# Refining a nanobody against an SPF27 family protein

The target is a pre-mRNA-splicing factor SPF27 family protein from Alkalimarinus, possibly a single domain of it: MTTLHDELKSVSDAIKQQRDEINLQLHLAKGEVKDDLEDLEEKWRQLMDKMSEISQEAESAGRDILESAKELGTQIKEGYERIKAKI

The starting nanobody is: QVQLQESGGGLVQPGGSLRLSCAASGFTFSNYRMRWYRQAPGEEREFVAFISSSGRRTNYADSVKGRFTISRDNGKNTLYLQMNSLKPEDTAVYFCVAILGFEIESWGQGTQVTVSS

Here is the predicted structure of the unmutated complex.
């Protein structure tokens, strides 16, 4: 499943730069922005869990995990774009 | 120091319900986001549910979505997990976890939930 893991890592790497940039401001966030950042941190945790899981699965199950992870990655990316527009 | 104490666990039949509580002290509860985790014998800890510090955002593991509801009362410094339609696979020790920033801050001692006919 190395190839599927590499695809998922590519998804997570594309998000990581946005996450690192915004996380410098997490402790200053208030109200709805703080809630949004906390939600995105939980989705990031879920994405990291999927990366670990995909390494341990057969190809067909690994493909399902990858597709779920891509959907989650899109939600995270869109979430960070919305936060950037508010700050 | 952060202190968390779970309660409300017990033995229940399949299809039944339980409400877990997690009493928090030693910190400003409303600043912390919270999670429930569970651990069955011989298994790794498993994420169950998340709630943001304000209570406005929640997430659930797929295995419990639609059956479990996480909530919090920041006025009472208490986290809750309402568990409905319980199944034998929900049998585990349930832990509440308080988180500030990027790292897990503190874990409770756990409360046993057993679902058996």
């Amino acid at each position: 499943m190395t190839t599927l893991h590499d695809e998922l890592k590519s998804v997570s790497d594309a998000i990581k730069q946005q996450r690192d940039e915004i996380n410098l401001q997490l402790h200053l966030a208030k109200g709805e922005v703080k809630d949004d950042l906390e939600d995105l941190e939980e989705k990031w945790r879920q994405l990291m869990d999927k990366m670990s899981e995909i390494s341990q699965e057969a190809e067909s199950a690994g493909r399902d995990i990858l597709e779920s992870a891509k959907e989650l990655g899109t939600q995270i990316k869109e979430g960070y774009e919305r936060i950037k527009a508010k700050i | 120091q952060v202190q968390l104490q779970e309660s409300g666990g017990g033995l229940v039949q399949p299809g039944g319900s339980l409400r877990l509580s997690c009493a928090a002290s030693g910190f400003t509860f409303s600043n912390y986001r919270m999670r429930w985790y569970r651990q069955a014998p011989g298994e790794e800890r498993e994420f169950v549910a998340f709630i943001s510090s304000s209570g406005r955002r929640t997430n659930y593991a797929d295995s419990v979505k639609g059956r479990f509801t996480i909530s919090r009362d920041n006025g009472k410094n208490t986290l809750y997990l309402q568990m409905n339609s319980l199944k034998p696979e929900d049998t585990a020790v349930y832990f509440c976890v308080a988180i500030l920033g990027f790292e897990i801050e503190s874990w409770g001692q756990g409360t046993q939930v057993t679902v058996s006919s």

Numbering runs sequentially along each chain, not by an antibody scheme. The site is mostly helical and rich in acidic residues, including the target's D35, D36, E38, D39, E41 and E42. The nanobody meets it with all three CDR loops and framework residue F47. All structures and binding effects here come from computation, not measurement.

Each round applies swaps to the incumbent, the best design so far. Swapped residues always belong to the binder.

## Round 1: R56G and R57T

In CDR2, R56 forms a salt bridge with the target's D35, while R57 bridges to D36 and lies against D35 and D39. The predicted affinity declines from the incumbent's. The variant has no reliable pose, but removing two positive charges beside an acidic patch is a likely cause.

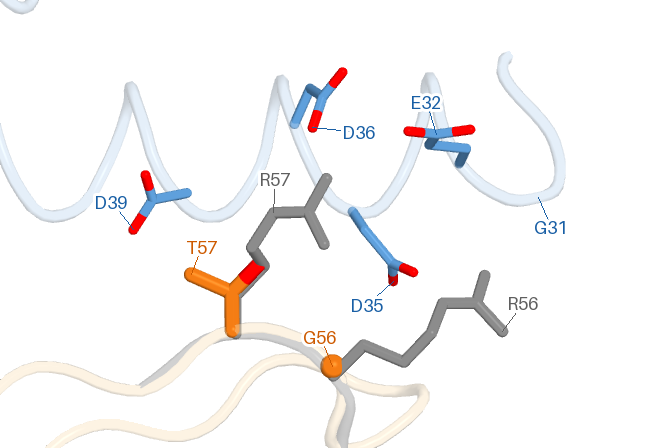
R56G and R57T overlaid on the earlier pose near target D35, D36 and D39, with old side chains gray, new ones orange and target residues blue. Throughout, dashed lines are the polar contacts of just the one model drawn; a bond that most other predictions lack is treated as absent in the text.

## Round 2: R56Y and F102I

R56 pairs with the target's D35, and F102 in CDR3 rests on its N23 and E41. In the modelled complex, the swaps reduce affinity. New contacts cannot be assigned with confidence. Tyrosine offers bulk but no charge, so the missing salt bridge may matter, though isoleucine could also contribute.

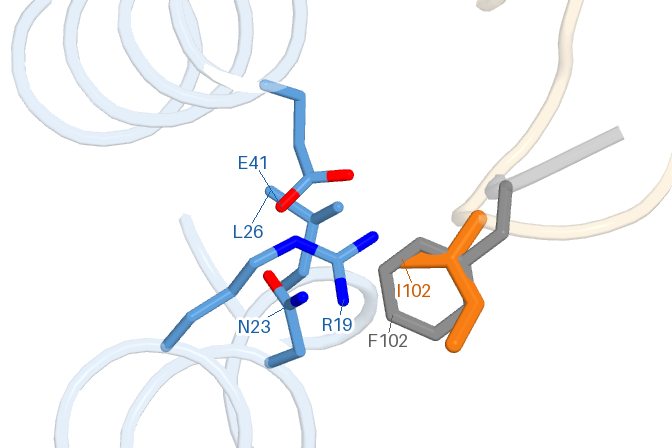
F102I beside target N23, L26 and E41.

## Round 3: R57K and N59P

R57 bridges to the target's D36, and N59, also in CDR2, hydrogen-bonds to D39. The predicted call is reduced binding, with the docking left uncertain. Lysine keeps the charge but lacks arginine's broad hydrogen-bonding head, while proline removes a polar side chain and constrains the backbone. Either could be responsible.

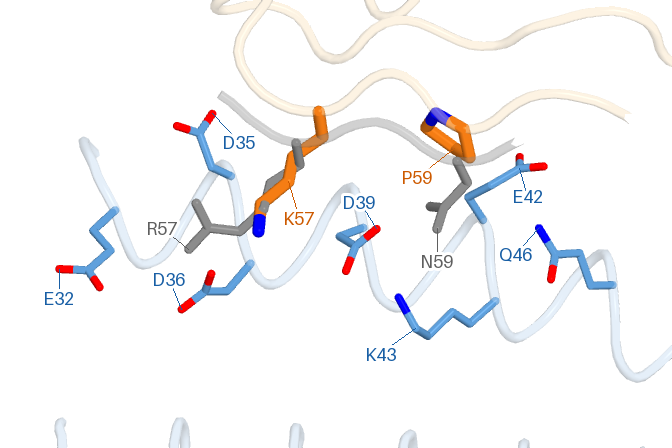
R57K and N59P near target D35, D36, D39 and E42.

## Round 4: S54H and I99R

S54 in CDR2 hydrogen-bonds to the target's D35, whereas I99 in CDR3 has no lasting contact. In the prediction, the pair seems to hurt binding. No dependable pose emerges. Histidine may crowd the spot where serine fits, and an extra arginine does not make up the difference, even against an acidic target.

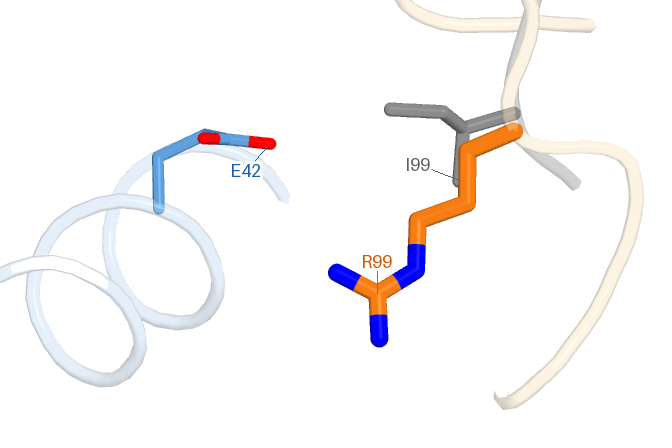
I99R overlaid on the earlier pose near target E42.

## Round 5: S54N and R57D

These swaps replace S54, which bonds to the target's D35, and R57, which pairs with D36. The resulting binder is expected to grip less firmly than the incumbent. Its placement is unresolved, but aspartate at 57 would face the target's own aspartates, plausibly turning attraction into repulsion.

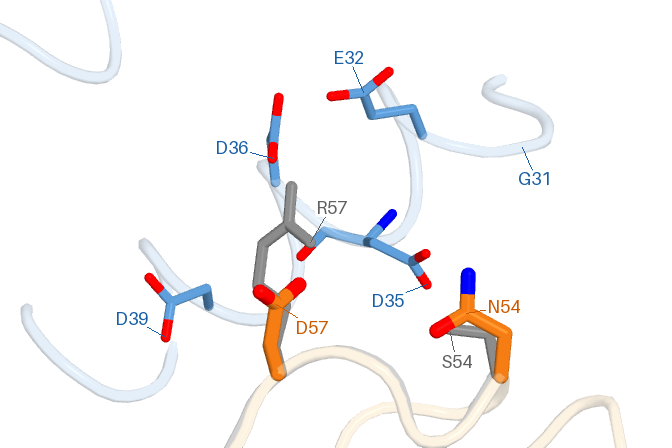
S54N and R57D overlaid on the earlier pose near target D35, D36 and D39.

## Round 6: R35W and S53R

The binder's R35, in CDR1, bridges to the target's E42 while sitting near the like-charged R45. S53 in CDR2 holds E38 through backbone and side-chain hydrogen bonds. The modelled interaction suffers, and no clear arrangement appears. Tryptophan gives up the salt bridge, and arginine may be too large for serine's place.

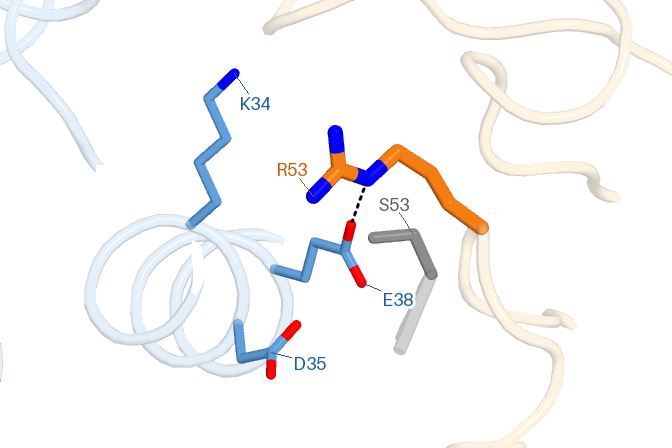
S53R beside target K34, D35 and E38.

## Round 7: R56K and N59R

R56 pairs with the target's D35, and N59 bonds to D39. Computed affinity falls below the incumbent's, without a trustworthy pose. The variant carries more positive charge than before, so charge alone appears insufficient; the shape and placement of each side chain probably count too.

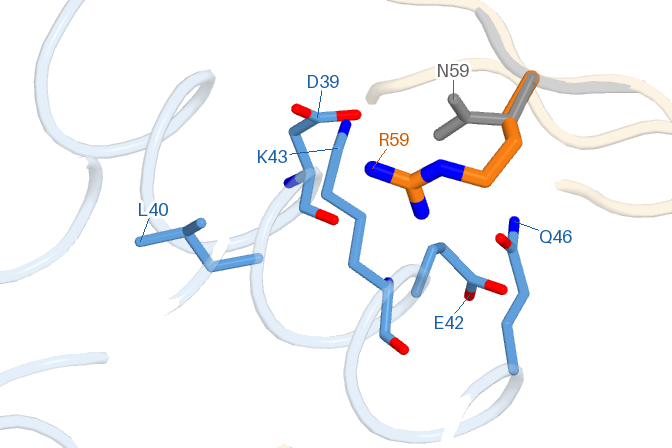
N59R overlaid on the earlier pose near target D39, E42 and Q46.

## Round 8: R33K, R57S and F102I

R33 in CDR1 leans on the target's E38, R57 bridges to D36, and F102 touches N23 and E41. Together the swaps are predicted to be affinity-reducing. The complex is too uncertain to read. Serine cannot replace arginine's reach or charge, a reasonable suspicion given the earlier variants at 57.

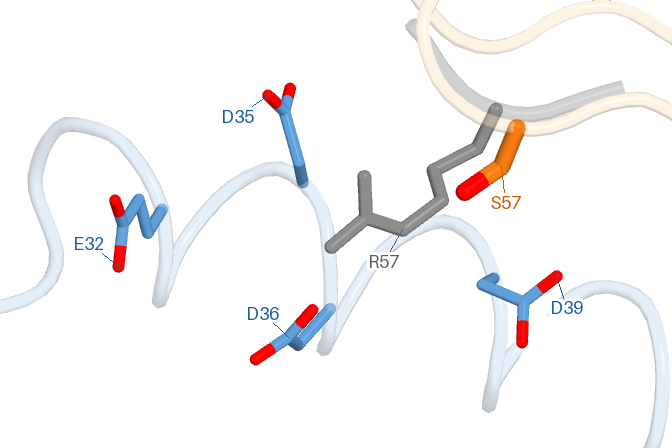
R57S near target D35, D36 and D39.

## Round 9: F50L, S54H and I99M

F50 in CDR2 sits against the target's E42, S54 bonds to D35, and I99 makes no consistent contact. The prediction is weaker binding, with no settled pose. Leucine may cover the helix less well than a flat ring, although histidine at 54 is again a suspect.

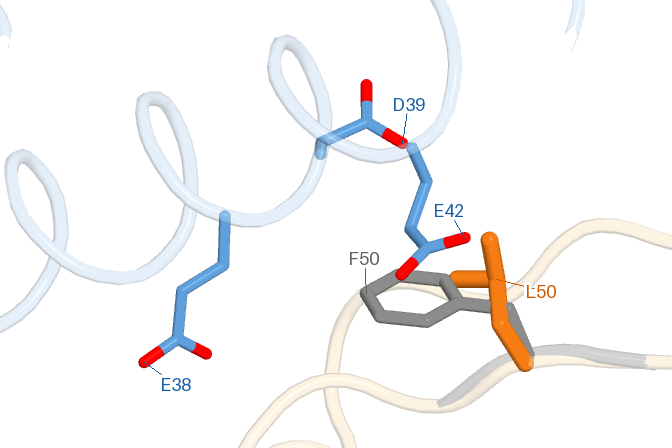
F50L overlaid on the earlier pose near target E38, D39 and E42.

## Round 10: S54G and G101Y

S54 hydrogen-bonds to the target's D35, while G101 in CDR3 has no regular partner. The pair seems to help predicted binding greatly, and the variant becomes the incumbent.

G54 now bonds to D35 through its backbone, and Y101 lies against the target's L26 and H27. The binder's S52 also engages D35, and its N31 gains a backbone hydrogen bond to the target's K34. Glycine may let CDR2 settle closer while tyrosine covers new surface, but their shares cannot be separated.

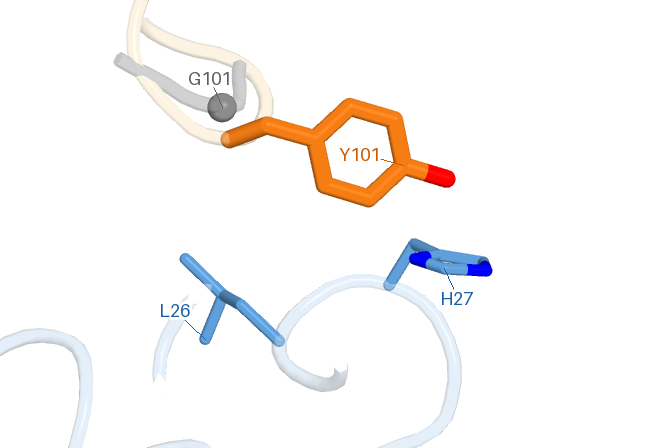
G101Y beside target L26 and H27.

## Round 11: R33F and F102H

In the new incumbent, R33 touches the target's E38 and bridges to E42, and F102 contacts N23, L26 and E41. The variant is expected to grip more firmly, so both swaps carry forward.

F33 still rests on E38, while H102 has no steady partner. The binder's F47 and N59 pick up E42, and its R35 meets R45. However, N31 loses its bond to K34, N59 loses one to Q46, and Y101 slips from H27. Repacking around E42 may outweigh the lost salt bridge, but the contacts do not clearly explain the gain.

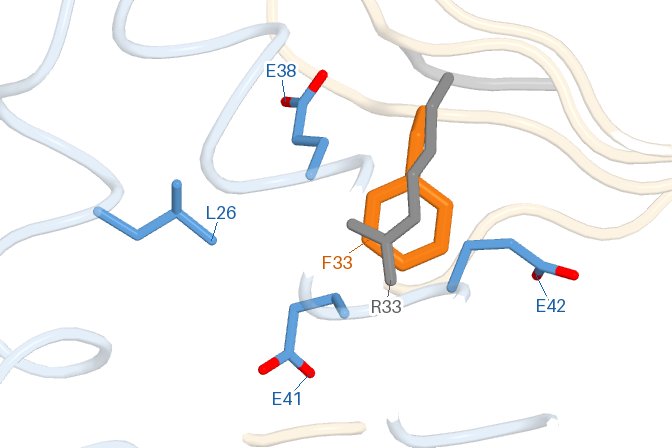
R33F near target E38, E41 and E42.

## Round 12: F50N, G54Y and Y101S

F50 spans the target's E38, D39 and E42, G54 bonds to D35 through its backbone, and Y101 only grazes H27. The predicted interaction suffers badly.

N50 keeps only E42, S101 has no stable contact, and the binder's N59 loses its bond to E42. Y54 retains the backbone bond and adds contacts with the target's G31, K34 and D35. These apparently cannot compensate for removing two rings elsewhere, and the added bulk may itself be costly.

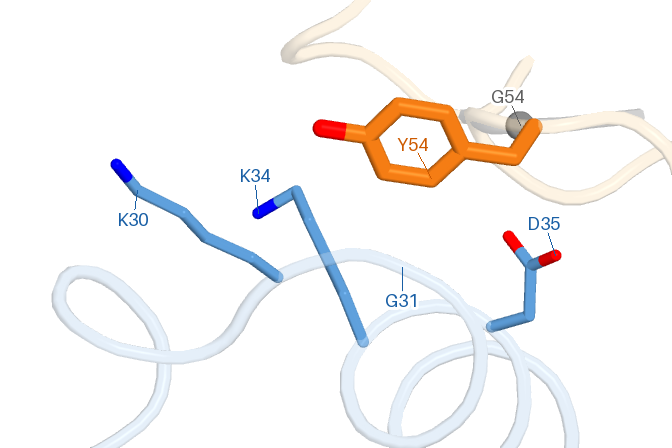
G54Y beside target G31, K34 and D35.

## Round 13: N59G and Y101F

N59 touches and hydrogen-bonds to the target's E42, while Y101 brushes H27. Predicted affinity drops steeply from the incumbent's, and the pose becomes unreliable. Glycine removes the side chain facing E42, and phenylalanine removes tyrosine's hydroxyl. Either loss might account for the result.

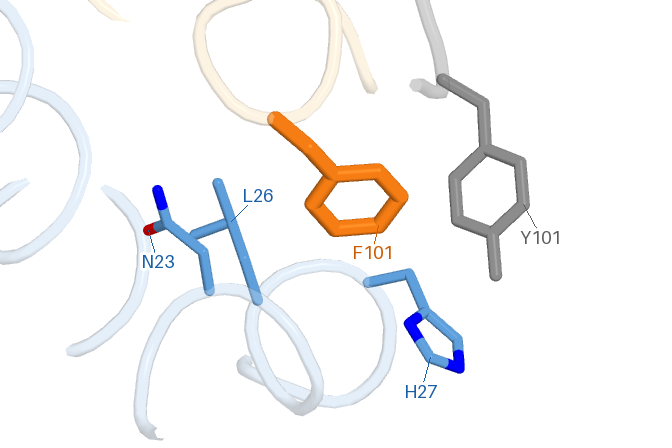
Y101F overlaid on the earlier pose near target N23, L26 and H27.

## Round 14: N31D, N59F and I104P

N31 in CDR1 lightly touches the target's K34 and E38, N59 bonds to E42, and I104 in CDR3 has no persistent contact. The modelled combination enhances affinity, and all three swaps join the incumbent.

D31 makes a backbone hydrogen bond to K34, F59 lies across E42 and Q46, and the binder's Y101 gains E41. P104 still has no steady partner. Glutamate and glutamine have nonpolar stems that can support a ring, which may explain why F59 fits, though it cannot take sole credit.

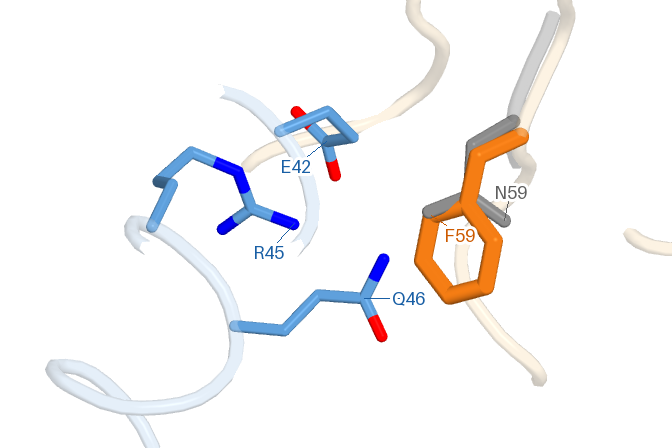
N59F beside target E42, R45 and Q46.

## Round 15: S53N and F59Y

S53 hydrogen-bonds to the target's E38, and F59 covers E42 and Q46. The predicted call is much weaker binding, with no credible docking. Both swaps look modest, but asparagine may disturb serine's close fit to E38, or the added hydroxyl at 59 may lack room.

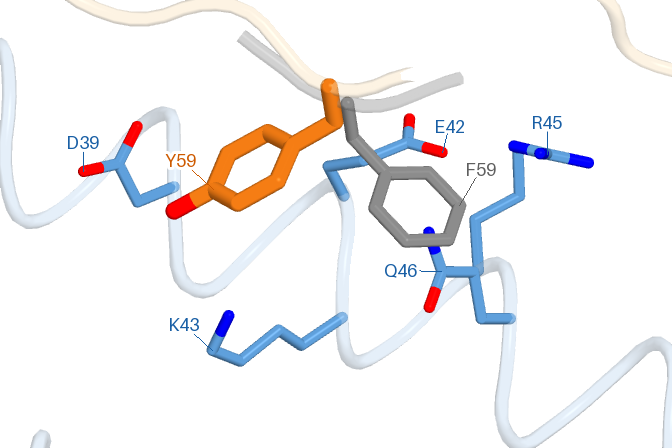
F59Y near target E42, R45 and Q46.

## Round 16: G54V and F59L

G54 offers its backbone to the target's D35, and F59 rests on E42 and Q46. The pair seems to hurt computed binding severely.

V54 keeps the backbone bond and touches D35, but L59 reaches only Q46. The binder's F47 loses the target's R45, which gains a salt bridge with binder E105. Reduced aromatic coverage may be the cost, or branched valine may strain a loop that suits glycine.

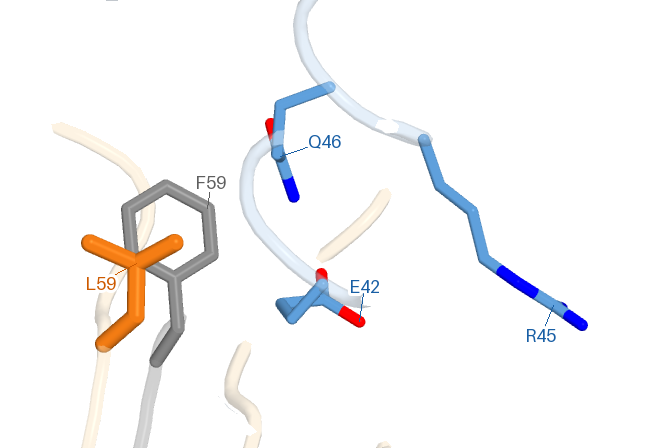
F59L near target E42, R45 and Q46.

## Round 17: D31G, R57P and F59L

D31 bonds through its backbone to the target's K34, R57 bridges to D36, and F59 contacts E42 and Q46. This binder is predicted to grip far less firmly, and its position is uncertain. Proline removes the salt bridge and may distort CDR2, while leucine again replaces the ring at 59.

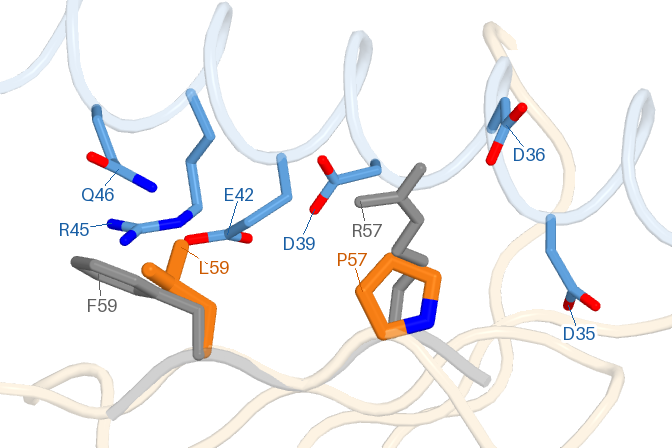
R57P and F59L overlaid on the earlier pose near target D36, D39, E42 and Q46.

## Round 18: S52R and S53D

In CDR2, S52 hydrogen-bonds to the target's D35 and S53 to E38. The computed interaction suffers greatly, leaving no convincing pose. Arginine may overfill a tight space, and aspartate would put a negative charge beside E38 where a hydrogen-bond donor had been.

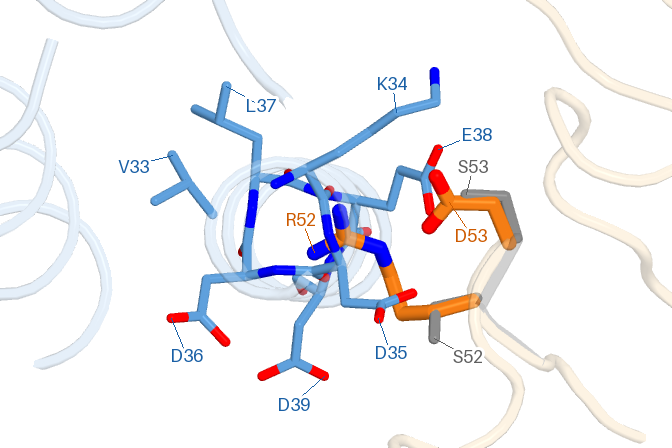
S52R and S53D near target K34, D35, E38 and D39.

## The resulting design

The best design is the incumbent from round 14, carrying N31D, R33F, S54G, N59F, G101Y, F102H and I104P. Its predicted binding is far better than the start's, and its interface is modelled with confidence.

Its sequence is: QVQLQESGGGLVQPGGSLRLSCAASGFTFSDYFMRWYRQAPGEEREFVAFISSGGRRTFYADSVKGRFTISRDNGKNTLYLQMNSLKPEDTAVYFCVAILYHEPESWGQGTQVTVSS

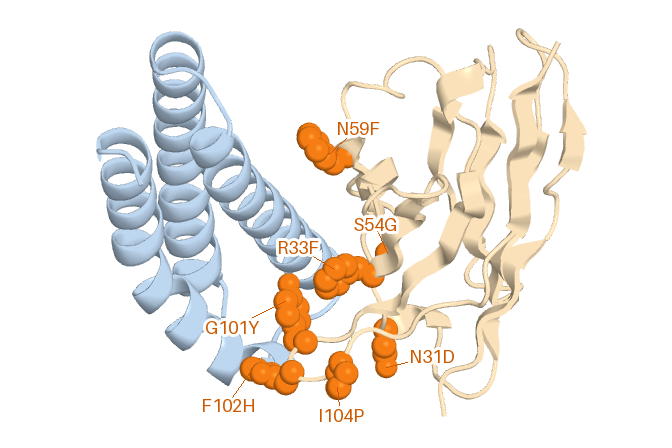
The final complex, with the target pale blue, the binder pale orange and side chains changed from the start as orange spheres.

## What this target wants

The predictions favor a CDR2 fitted closely to the acidic helix. Binder R56 and R57 supply salt bridges to target D35 and D36, while small S52, S53 and G54 hydrogen-bond to D35 and E38. In CDR1, binder R35 pairs with target E42, and the backbone of D31 holds K34.

They also favor aromatic rings, despite the site's charge. Binder F33, F47, F50 and F59 cover the target from E38 to Q46. In the final model, binder Y101 contacts L26, E38 and E41 and bonds to the E38 backbone, while H102 bonds to the N23 backbone.

The predictions argue against enlarging positions 52 to 54, replacing the arginines at 56 and 57 even with lysine, placing acids at 53 or 57, or removing the rings at 50, 59 and 101. Since no swap was tried alone, these preferences remain inferences from combinations.